The target was the FAD assembly factor SdhE from an unclassified Sandarakinorhabdus.

Target sequence: MSHDHRLRRLNFRAWHRGTKEADLLIGGFATRYAAGWNDAELRWFEAILDEQDVDVMGWAFGTIAVPPAFQGPLMDDLKKLDYVAVAMR

Starting antibody Fv, numbered sequentially along each chain: VH: EVQLVESGGGLVQPGGSLRLSCAASGFTISDSYMHWVRQAPGKGLEWVSAIIGKGDNTYYADSVKGRFTISRDNSKNTLYLQMNSLRAEDTAVYYCARLSDDEDDDIIGMDVWGQGTLVTVSS VL: DIQMTQSPSSLSASVGDRVTITCQASQDPLMMFNWYQQKPGKAPKLLIYDIDELHTGVPSRFSGSGSGTDFTFTISSLQPEDIATYYCQQTLRTPYTFGQGTKVEIK

Predicted complex (target, then binder):
């Protein structure tokens, strides 16, 4: 799969979580950051997409402890939540 | 081999209800992204509703939200659209469609469509 | 919502002519952009997905291009069987909006 096709699939998955809130958070995050990701960062986010949305949102809001496997700079970006307001526009 | 067949269209008065069915064969709707798309006579295509994922997450166009309900019965491999509080502007041919992906995780567009079923809402 | 503005609304061309249809999205659909053909009395048929990928069995005279928010659909040499209405669509996020359609006729 080409890098461009991988990004398109990832963005589709990010925007189709099933609730408006999850779509905006996870889809908005991908829209803001994914174009600049290397392979390791893409694998990190693809793993996030396999998790339950209630967990991912809880990590982002800080109401659920982040598992060690997901800790790092991309999780720090997810917690910023500033991309949600942009996605709503 | 892969086929969608809509049924349940007809004439109904404003404020009435109809339930559309879409029978799928050659693939499993529970594994698919299923949609309703409508077309008013002489007009373009309008996306209406989708049901996506294992949890049956549902989405609606603003024009039908609160009045229409998409659902599926996986044991019958059948998609439904319950249409309540029908209005004249809901008059259209209603298509069901599958949004597909391929084995390389590419998103393909709506590659399987039914023949459509006509809903006429007239006082 | 992502709005899709398609133009022209109709066109007439001779057999063999190059036909071009444009579509503009109000926001970048991130490559999730398709073209459909609908012949009178028939369901739509997928022609192109991912901006420029021909669906299986679609003749090579059909092509797509574009980036960002501006997209183009081309028939390199119009054939009589290409009389139809053509639609663009984005599938990034719901509602999966279609363009208004372009009716293509033979002169």
């Amino acid at each position: 799969m080409s890098h461009d096709h991988r990004l398109r699939r990832l963005n589709f998955r990010a925007w189709h979580r099933g609730t408006k809130e999850a779509d905006l958070l996870i889809g908005g995050f991908a829209t803001r950051y994914a174009a600049g990701w290397n392979d390791a960062e893409l694998r990190w986010f693809e793993a996030i997409l396999d998790e339950q949305d209630v967990d991912v949102m809880g990590w982002a809001f800080g109401t659920i402890a982040v598992p060690p496997a997901f800790q790092g700079p991309l999780m720090d970006d997810l917690k910023k939540l500033d991309y949600v307001a942009v996605a709503m526009r | 081999e892969v086929q969608l067949v809509e049924s349940g269209g007809g004439l109904v008065q404003p404020g009435g209800s109809l339930r559309l069915s879409c029978a799928a064969s050659g693939f499993t709707i529970s594994d698919s992204y299923m949609h309703w798309v409508r077309q008013a006579p002489g007009k373009g295509l309008e996306w209406v509703s989708a049901i996506i994922g294992k949890g049956d997450n549902t989405y609606y166009a603003d024009s039908v939200k609160g009045r229409f309900t998409i659902s599926r019965d996986n044991s019958k491999n059948t998609l439904y659209l319950q249409m309540n509080s029908l209005r004249a502007e809901d008059t259209a041919v209603y298509y069901c469609a599958r949004l597909s992906d391929d084995e390389d995780d590419d998103i393909i567009g709506m590659d399987v469509w039914g023949q459509g079923t006509l809903v006429t809402v007239s006082s | 919502d992502i709005q899709m503005t398609q133009s022209p609304s109709s066109l007439s061309a001779s057999v063999g002519d190059r036909v071009t249809i444009t579509c503009q999205a109000s926001q970048d659909p991130l490559m999730m952009f398709n073209w459909y053909q609908q012949k009178p009395g028939k369901a739509p048929k997928l022609l192109i997905y991912d901006i420029d990928e021909l669906h299986t069995g679609v003749p090579s005279r059909f092509s797509g291009s574009g980036s960002g928010t501006d997209f183009t659909f081309t028939i390199s040499s119009l054939q009589p069987e290409d009389i139809a209405t053509y639609y663009c669509q984005q599938t990034l996020r719901t509602p999966y909006t279609f363009g208004q359609g372009t009716k293509v006729e033979i002169k």

All structures and outcomes below came from computer prediction, and none was confirmed by experiment.

## Design 1: light-chain D50I and L92E

Light-chain D50I in CDR-L2, together with L92E in CDR-L3, ranked worse than the starting design. The first substitution exchanged a negative charge for a hydrophobic group, and the second did the opposite. Neither antibody could be placed on the target with confidence, so no contact could explain the difference. The starting design remained the reference, the sequence on which the next design was built and against which it was judged.

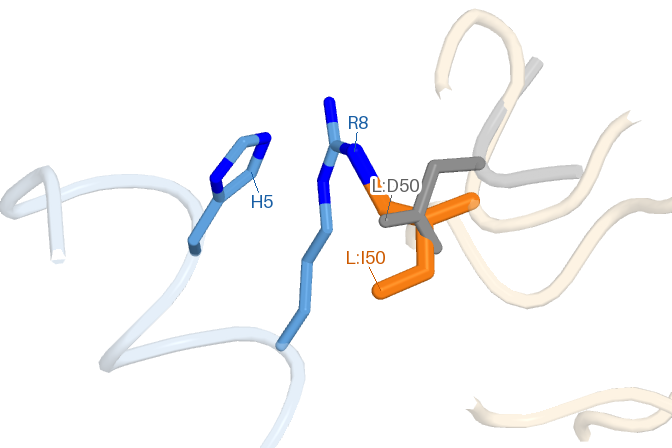
Light-chain D50I near target His5 and Arg8, with the old side chain in gray, the new one in orange and target residues in blue. Dashes in these pictures mark polar contacts in a single prediction; the discussion ignores those that don't recur across predictions.

## Design 2: heavy-chain I108F and light-chain Y96R

Heavy-chain I108F in CDR-H3 and light-chain Y96R in CDR-L3 were predicted to stabilize the complex greatly. A well-defined binding position emerged where there had been none. Heavy-chain Phe108 lay against target Arg8 and Phe12, while light-chain Arg96 rested on target His16 and formed a hydrogen bond with it.

An aromatic ring offers a flat face to both another ring and an arginine, and a long arginine side chain can reach a histidine and donate a hydrogen bond. Either could have helped settle the antibody. Both were kept, and design 2 became the reference.

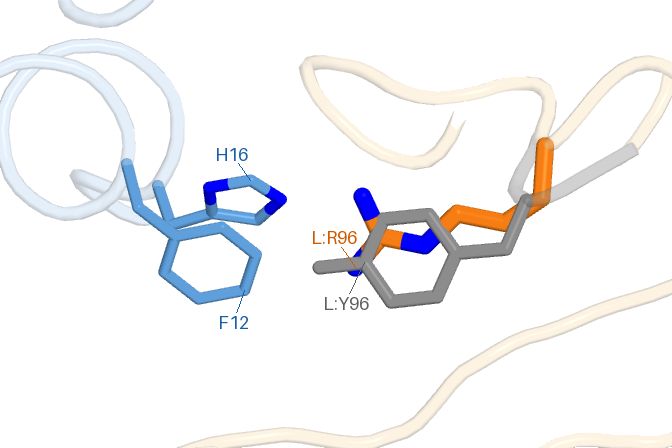
Light-chain Y96R with target Phe12 and His16.

## Design 3: heavy-chain Y33L

Heavy-chain Y33L in CDR-H1 left predicted affinity essentially unchanged. Leucine touched target Phe12 as tyrosine had, although heavy-chain Ile52 lost contact with target His16. In this background, a sizeable hydrophobic side chain seemed sufficient beside Phe12. With no gain from the substitution, Tyr33 stayed.

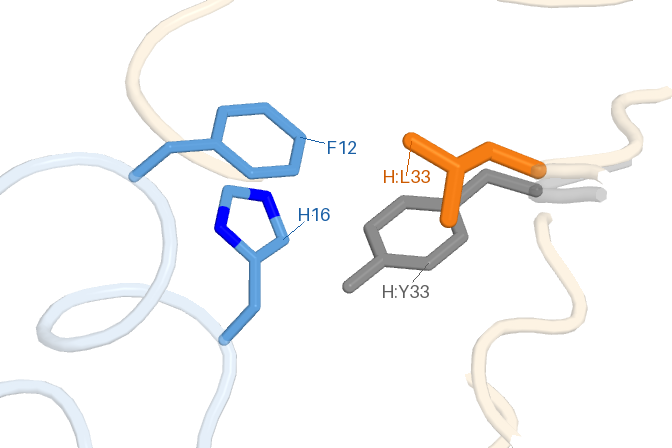
Heavy-chain Y33L with target Phe12 and His16.

## Design 4: heavy-chain L99V and light-chain L92M

With heavy-chain L99V in CDR-H3 and light-chain L92M, the design ranked far worse, and its placement became uncertain again. In the reference, heavy-chain Leu99 had touched target Phe12, and light-chain Leu92 had fitted against target Asn11 and Trp15.

Both substitutions preserved hydrophobic character, but valine is shorter than leucine and methionine is unbranched and more flexible. Shape therefore probably mattered along this target helix, at one position or both. The leucines were retained.

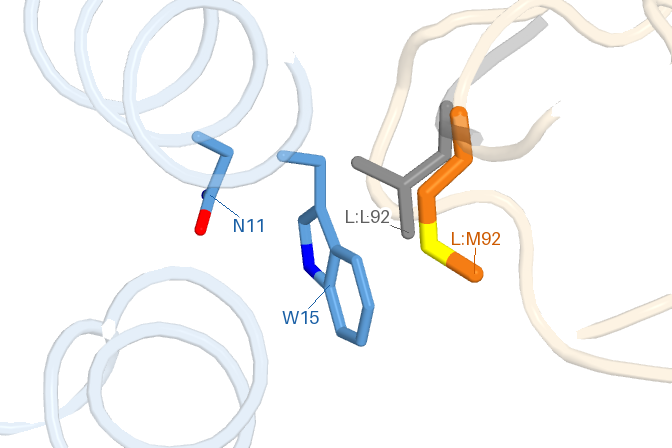
Light-chain L92M with target Asn11 and Trp15.

## Design 5: light-chain M31D and R93V

Light-chain M31D in CDR-L1 and R93V in CDR-L3 were predicted to destabilize the complex. Met31 had leaned on target Arg8, whereas aspartate only grazed it and formed no salt bridge despite the opposite charge. Val93 kept contact with target Trp15 but could not reproduce the hydrogen bond from Arg93 to the backbone of target Ala87. Either loss might have contributed, and neither substitution was kept.

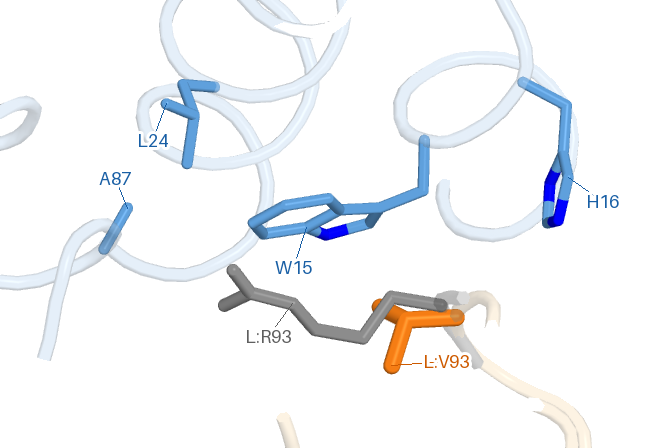
Light-chain R93V with target Trp15, His16, Leu24 and Ala87.

## Design 6: heavy-chain D31S and light-chain M31G

Predicted affinity increased with heavy-chain D31S in CDR-H1 and light-chain M31G. Heavy-chain position 31 had no lasting contact with the target before or after, and light-chain Gly31 gave up most of methionine's contact with target Arg8.

The contacts did not explain the gain, but they suggested that the methionine was dispensable, which made Arg93 the likelier source of the loss in design 5. Both substitutions were carried forward, with design 6 as the reference.

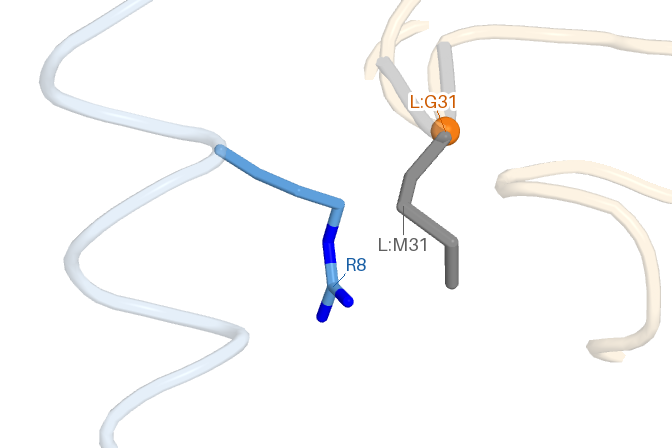
Light-chain M31G with target Arg8.

## Design 7: light-chain R93I

Light-chain R93I alone caused a large decrease in predicted affinity. Isoleucine still met target Trp15, but the hydrogen bond to the target Ala87 backbone disappeared. So did a salt bridge between heavy-chain Asp101 and target Arg9, and a hydrogen bond from light-chain Gln27 to the target Arg89 backbone.

Arginine combines a hydrocarbon stem that can lie on tryptophan with a polar tip that can reach a backbone carbonyl. Isoleucine, like valine, supplied only the hydrocarbon, which apparently was not enough. The reference kept Arg93.

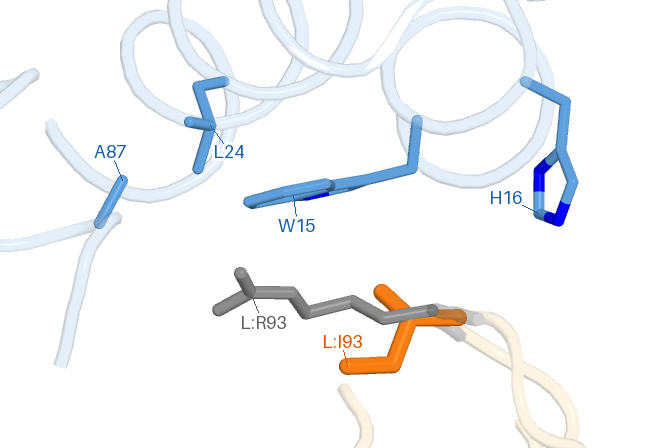
Light-chain R93I with target Trp15, His16, Leu24 and Ala87.

## Design 8: light-chain R93H

Light-chain R93H ranked worse than the reference. Histidine preserved the contact with target Trp15 but made no hydrogen bond to target Ala87. Light-chain Met32 gained contact with target Asn11, while heavy-chain Asp101 again lost its salt bridge to target Arg9.

Histidine can donate hydrogen bonds, but it is shorter than arginine and mostly uncharged. Taken with valine and isoleucine, it suggested that this position needed arginine's reach and perhaps its charge. The substitution was dropped.

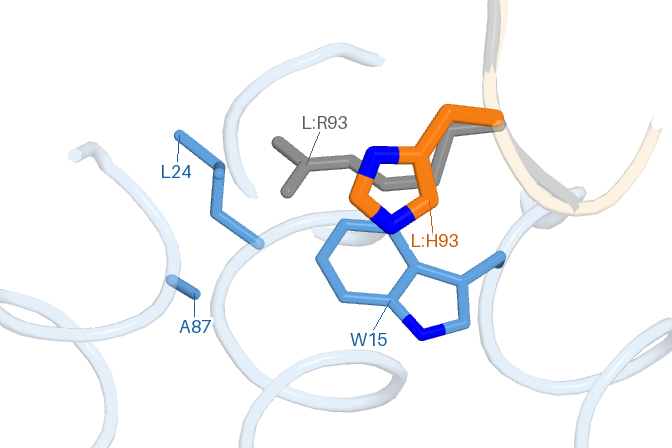
Light-chain R93H with target Trp15, Leu24 and Ala87.

## Design 9: heavy-chain N57G

Heavy-chain N57G in CDR-H2 was predicted to stabilize the complex. Asn57 had formed a hydrogen bond with the backbone of target Arg17 and rested on target Gly18, which glycine merely brushed. Elsewhere, heavy-chain Tyr33 gained contact with target His16 as heavy-chain Ile52 lost it, and heavy-chain Tyr59 came against target Asp23.

Removing the side chain may have let CDR-H2 settle differently against the target loop, with better tyrosine contacts outweighing the lost hydrogen bond. Design 9 became the reference.

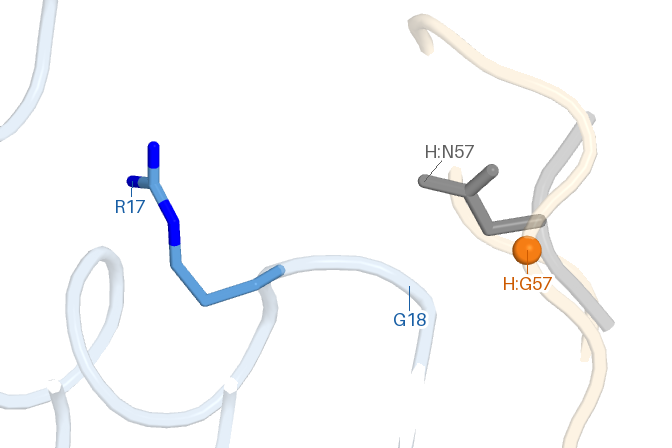
Heavy-chain N57G with target Arg17 and Gly18.

## Design 10: heavy-chain F108Y and light-chain M32F

The combination of heavy-chain F108Y and light-chain M32F in CDR-L1 ranked better. Both new rings lay against target Arg8 and Phe12, as their predecessors had, although Tyr108 no longer touched target Arg9. Heavy-chain Asp106 lost a salt bridge to Arg9 and gained a hydrogen bond from its own backbone to Arg8. Light-chain Asp1, in the framework, gained a salt bridge to target Lys20 and a backbone hydrogen bond with target Arg89, while light-chain Leu30 left target Asn11.

Aromatic rings from both chains plausibly suited the flat surfaces of Arg8 and Phe12, though the gain could not be assigned to either substitution. Design 10 took over as the reference.

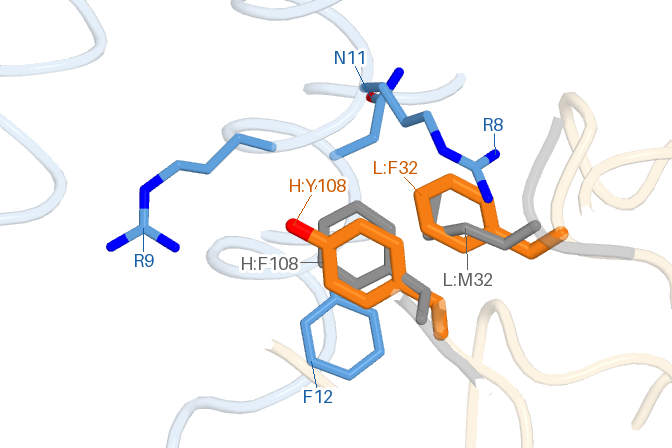
Heavy-chain F108Y and light-chain M32F with target Arg8, Arg9, Asn11 and Phe12.

## Design 11: heavy-chain Y33A and light-chain R96Y

Predicted affinity decreased sharply with heavy-chain Y33A and light-chain R96Y, which restored the starting tyrosine at position 96. Ala33 lost the contacts with target Phe12 and His16. Tyr96 still hydrogen-bonded to His16 but did not lie against it as arginine had. The light chain also lost contacts with target Arg8, Asn11 and Lys20.

Heavy-chain Ile52 reached His16 and heavy-chain Tyr59 engaged target Thr19, but these did not compensate. Since leucine had been tolerated at position 33, lost bulk there was a plausible cause, as was the loss of Arg96. Both substitutions were discarded.

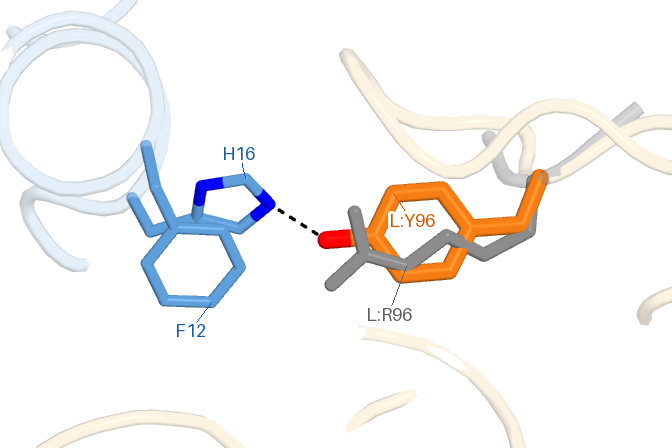
Light-chain R96Y with target Phe12 and His16.

## Design 12: heavy-chain T58S and Y59G

Heavy-chain T58S and Y59G, both in CDR-H2, were predicted to destabilize the complex severely. Position 58 only skimmed target Gly18 with either residue. Tyr59, however, had lain against target Gly18 and Asp23, forming hydrogen bonds with the Gly18 backbone and with Asp23, and glycine kept none of this.

Light-chain Asp1 and Leu30 also lost target contacts, and new hydrogen bonds from the CDR-L3 backbone to target His16 did not make up the difference. The missing tyrosine was the likelier cause, although it was not tested alone. The reference was unchanged.

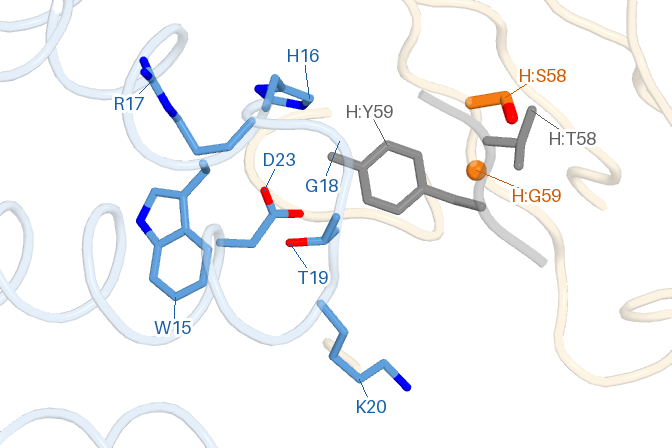
Heavy-chain Y59G and T58S with target Trp15 through Lys20 and Asp23.

## Design 13: heavy-chain Y59R and light-chain F32M

Heavy-chain Y59R with light-chain F32M ranked worse. Arg59 formed a salt bridge with target Asp23, hydrogen-bonded to the backbone of target Arg17 and Thr19, and touched Thr19 and Lys20. Met32 kept contact with target Arg8 and Phe12 and added Asn11.

Against these gains, heavy-chain Lys65 came close to the similarly charged target Lys20, light-chain Asp1 lost its salt bridge to that lysine, and the backbones of heavy-chain Asp106 and light-chain Gly31 lost their hydrogen bonds to Arg8. Positive charge crowding around Lys20, or the loss of either ring, may have outweighed the new salt bridge. Neither substitution was adopted.

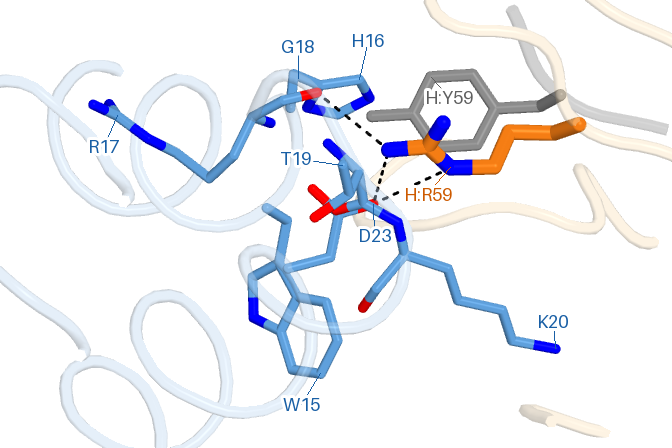
Heavy-chain Y59R with target Trp15 through Lys20 and Asp23.

## Design 14: heavy-chain D106N

Heavy-chain D106N in CDR-H3 ranked about level with the reference. Asparagine kept the contacts with target His5 and Arg8, including the hydrogen bond from its own backbone to Arg8. The hydrogen bond to His5 was lost, as was the contact between light-chain Leu92 and target Asn11. Shape and backbone position thus seemed to matter more here than charge. Asp106 was left in place.

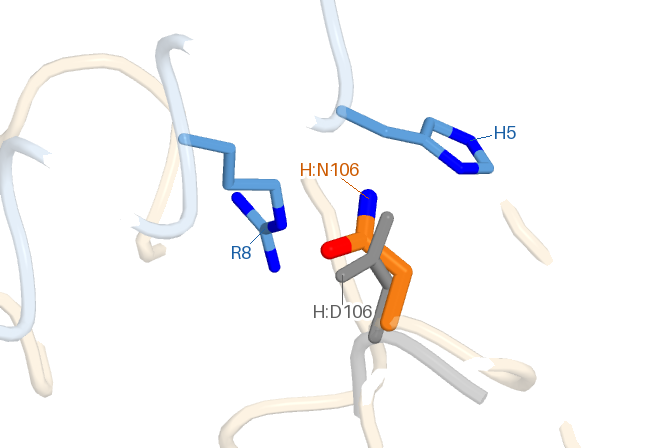
Heavy-chain D106N with target His5 and Arg8.

## Design 15: heavy-chain Y59E and light-chain D50W

Heavy-chain Y59E and light-chain D50W decreased predicted affinity. Glu59 still touched target Gly18, but it lost tyrosine's hydrogen bonds and put a negative charge beside target Asp23. Trp50 lay against target Arg8 without the salt bridge that aspartate had made. Light-chain Asp1 also lost its links to target Lys20 and Arg89, while new backbone hydrogen bonds reached target Arg9 and His16.

Each substitution worsened the local charge pairing, so either could have been responsible. The reference stood.

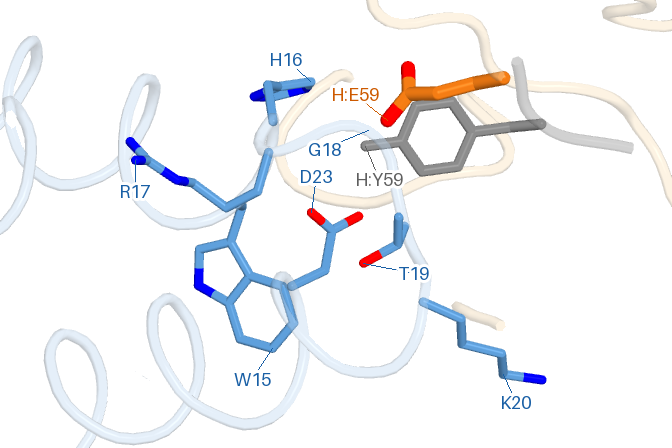
Heavy-chain Y59E with target Trp15 through Lys20 and Asp23.

## The resulting design

Design 10 was the best overall. It ranked far better than the start and had a confidently predicted interface. It carried heavy-chain D31S, N57G and F108Y, and light-chain M31G, M32F and Y96R.

Final sequence: VH: EVQLVESGGGLVQPGGSLRLSCAASGFTISSSYMHWVRQAPGKGLEWVSAIIGKGDGTYYADSVKGRFTISRDNSKNTLYLQMNSLRAEDTAVYYCARLSDDEDDDIYGMDVWGQGTLVTVSS VL: DIQMTQSPSSLSASVGDRVTITCQASQDPLGFFNWYQQKPGKAPKLLIYDIDELHTGVPSRFSGSGSGTDFTFTISSLQPEDIATYYCQQTLRTPRTFGQGTKVEIK

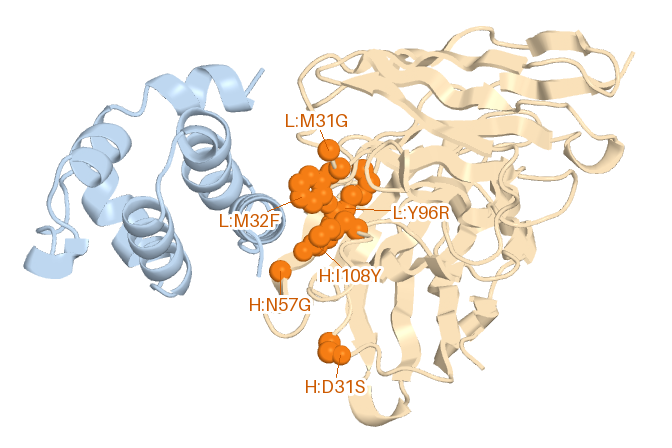
The whole final complex, with the target in pale blue, the antibody in pale orange and side chains that differ from the start as orange spheres.

## What the predictions favored

Along the target helix from His5 to Trp15, the predictions favored aromatic and well-fitted hydrophobic side chains. Heavy-chain Tyr108 and light-chain Phe32 covered Arg8 and Phe12, heavy-chain Leu99 and Tyr33 also met Phe12, and light-chain Leu92 lay against Asn11 and Trp15. Leucine was tolerated at heavy-chain position 33, and asparagine at 106. Acidic residues complemented the target's positive charges, with light-chain Asp50 pairing with Arg8, heavy-chain Glu103 with Arg9 and light-chain Asp1 with Lys20, although none of the three was tested alone.

Beyond the helix, the predictions favored side chains that could both pack and form hydrogen bonds: light-chain Arg93 spanning target Trp15 and the Ala87 backbone, light-chain Arg96 on target His16, and heavy-chain Tyr59 across target Gly18 and Asp23. Glycine was favored at heavy-chain position 57 and was accommodated at light-chain position 31.

The clearest change to avoid was replacing light-chain Arg93 with a shorter side chain. Paired substitutions also argued against altering heavy-chain Leu99 and light-chain Leu92, stripping the side chains from heavy-chain Tyr33 or Tyr59, giving up light-chain Arg96 or Asp50, and putting either charge at heavy-chain position 59, where target Asp23 and Lys20 lay close together.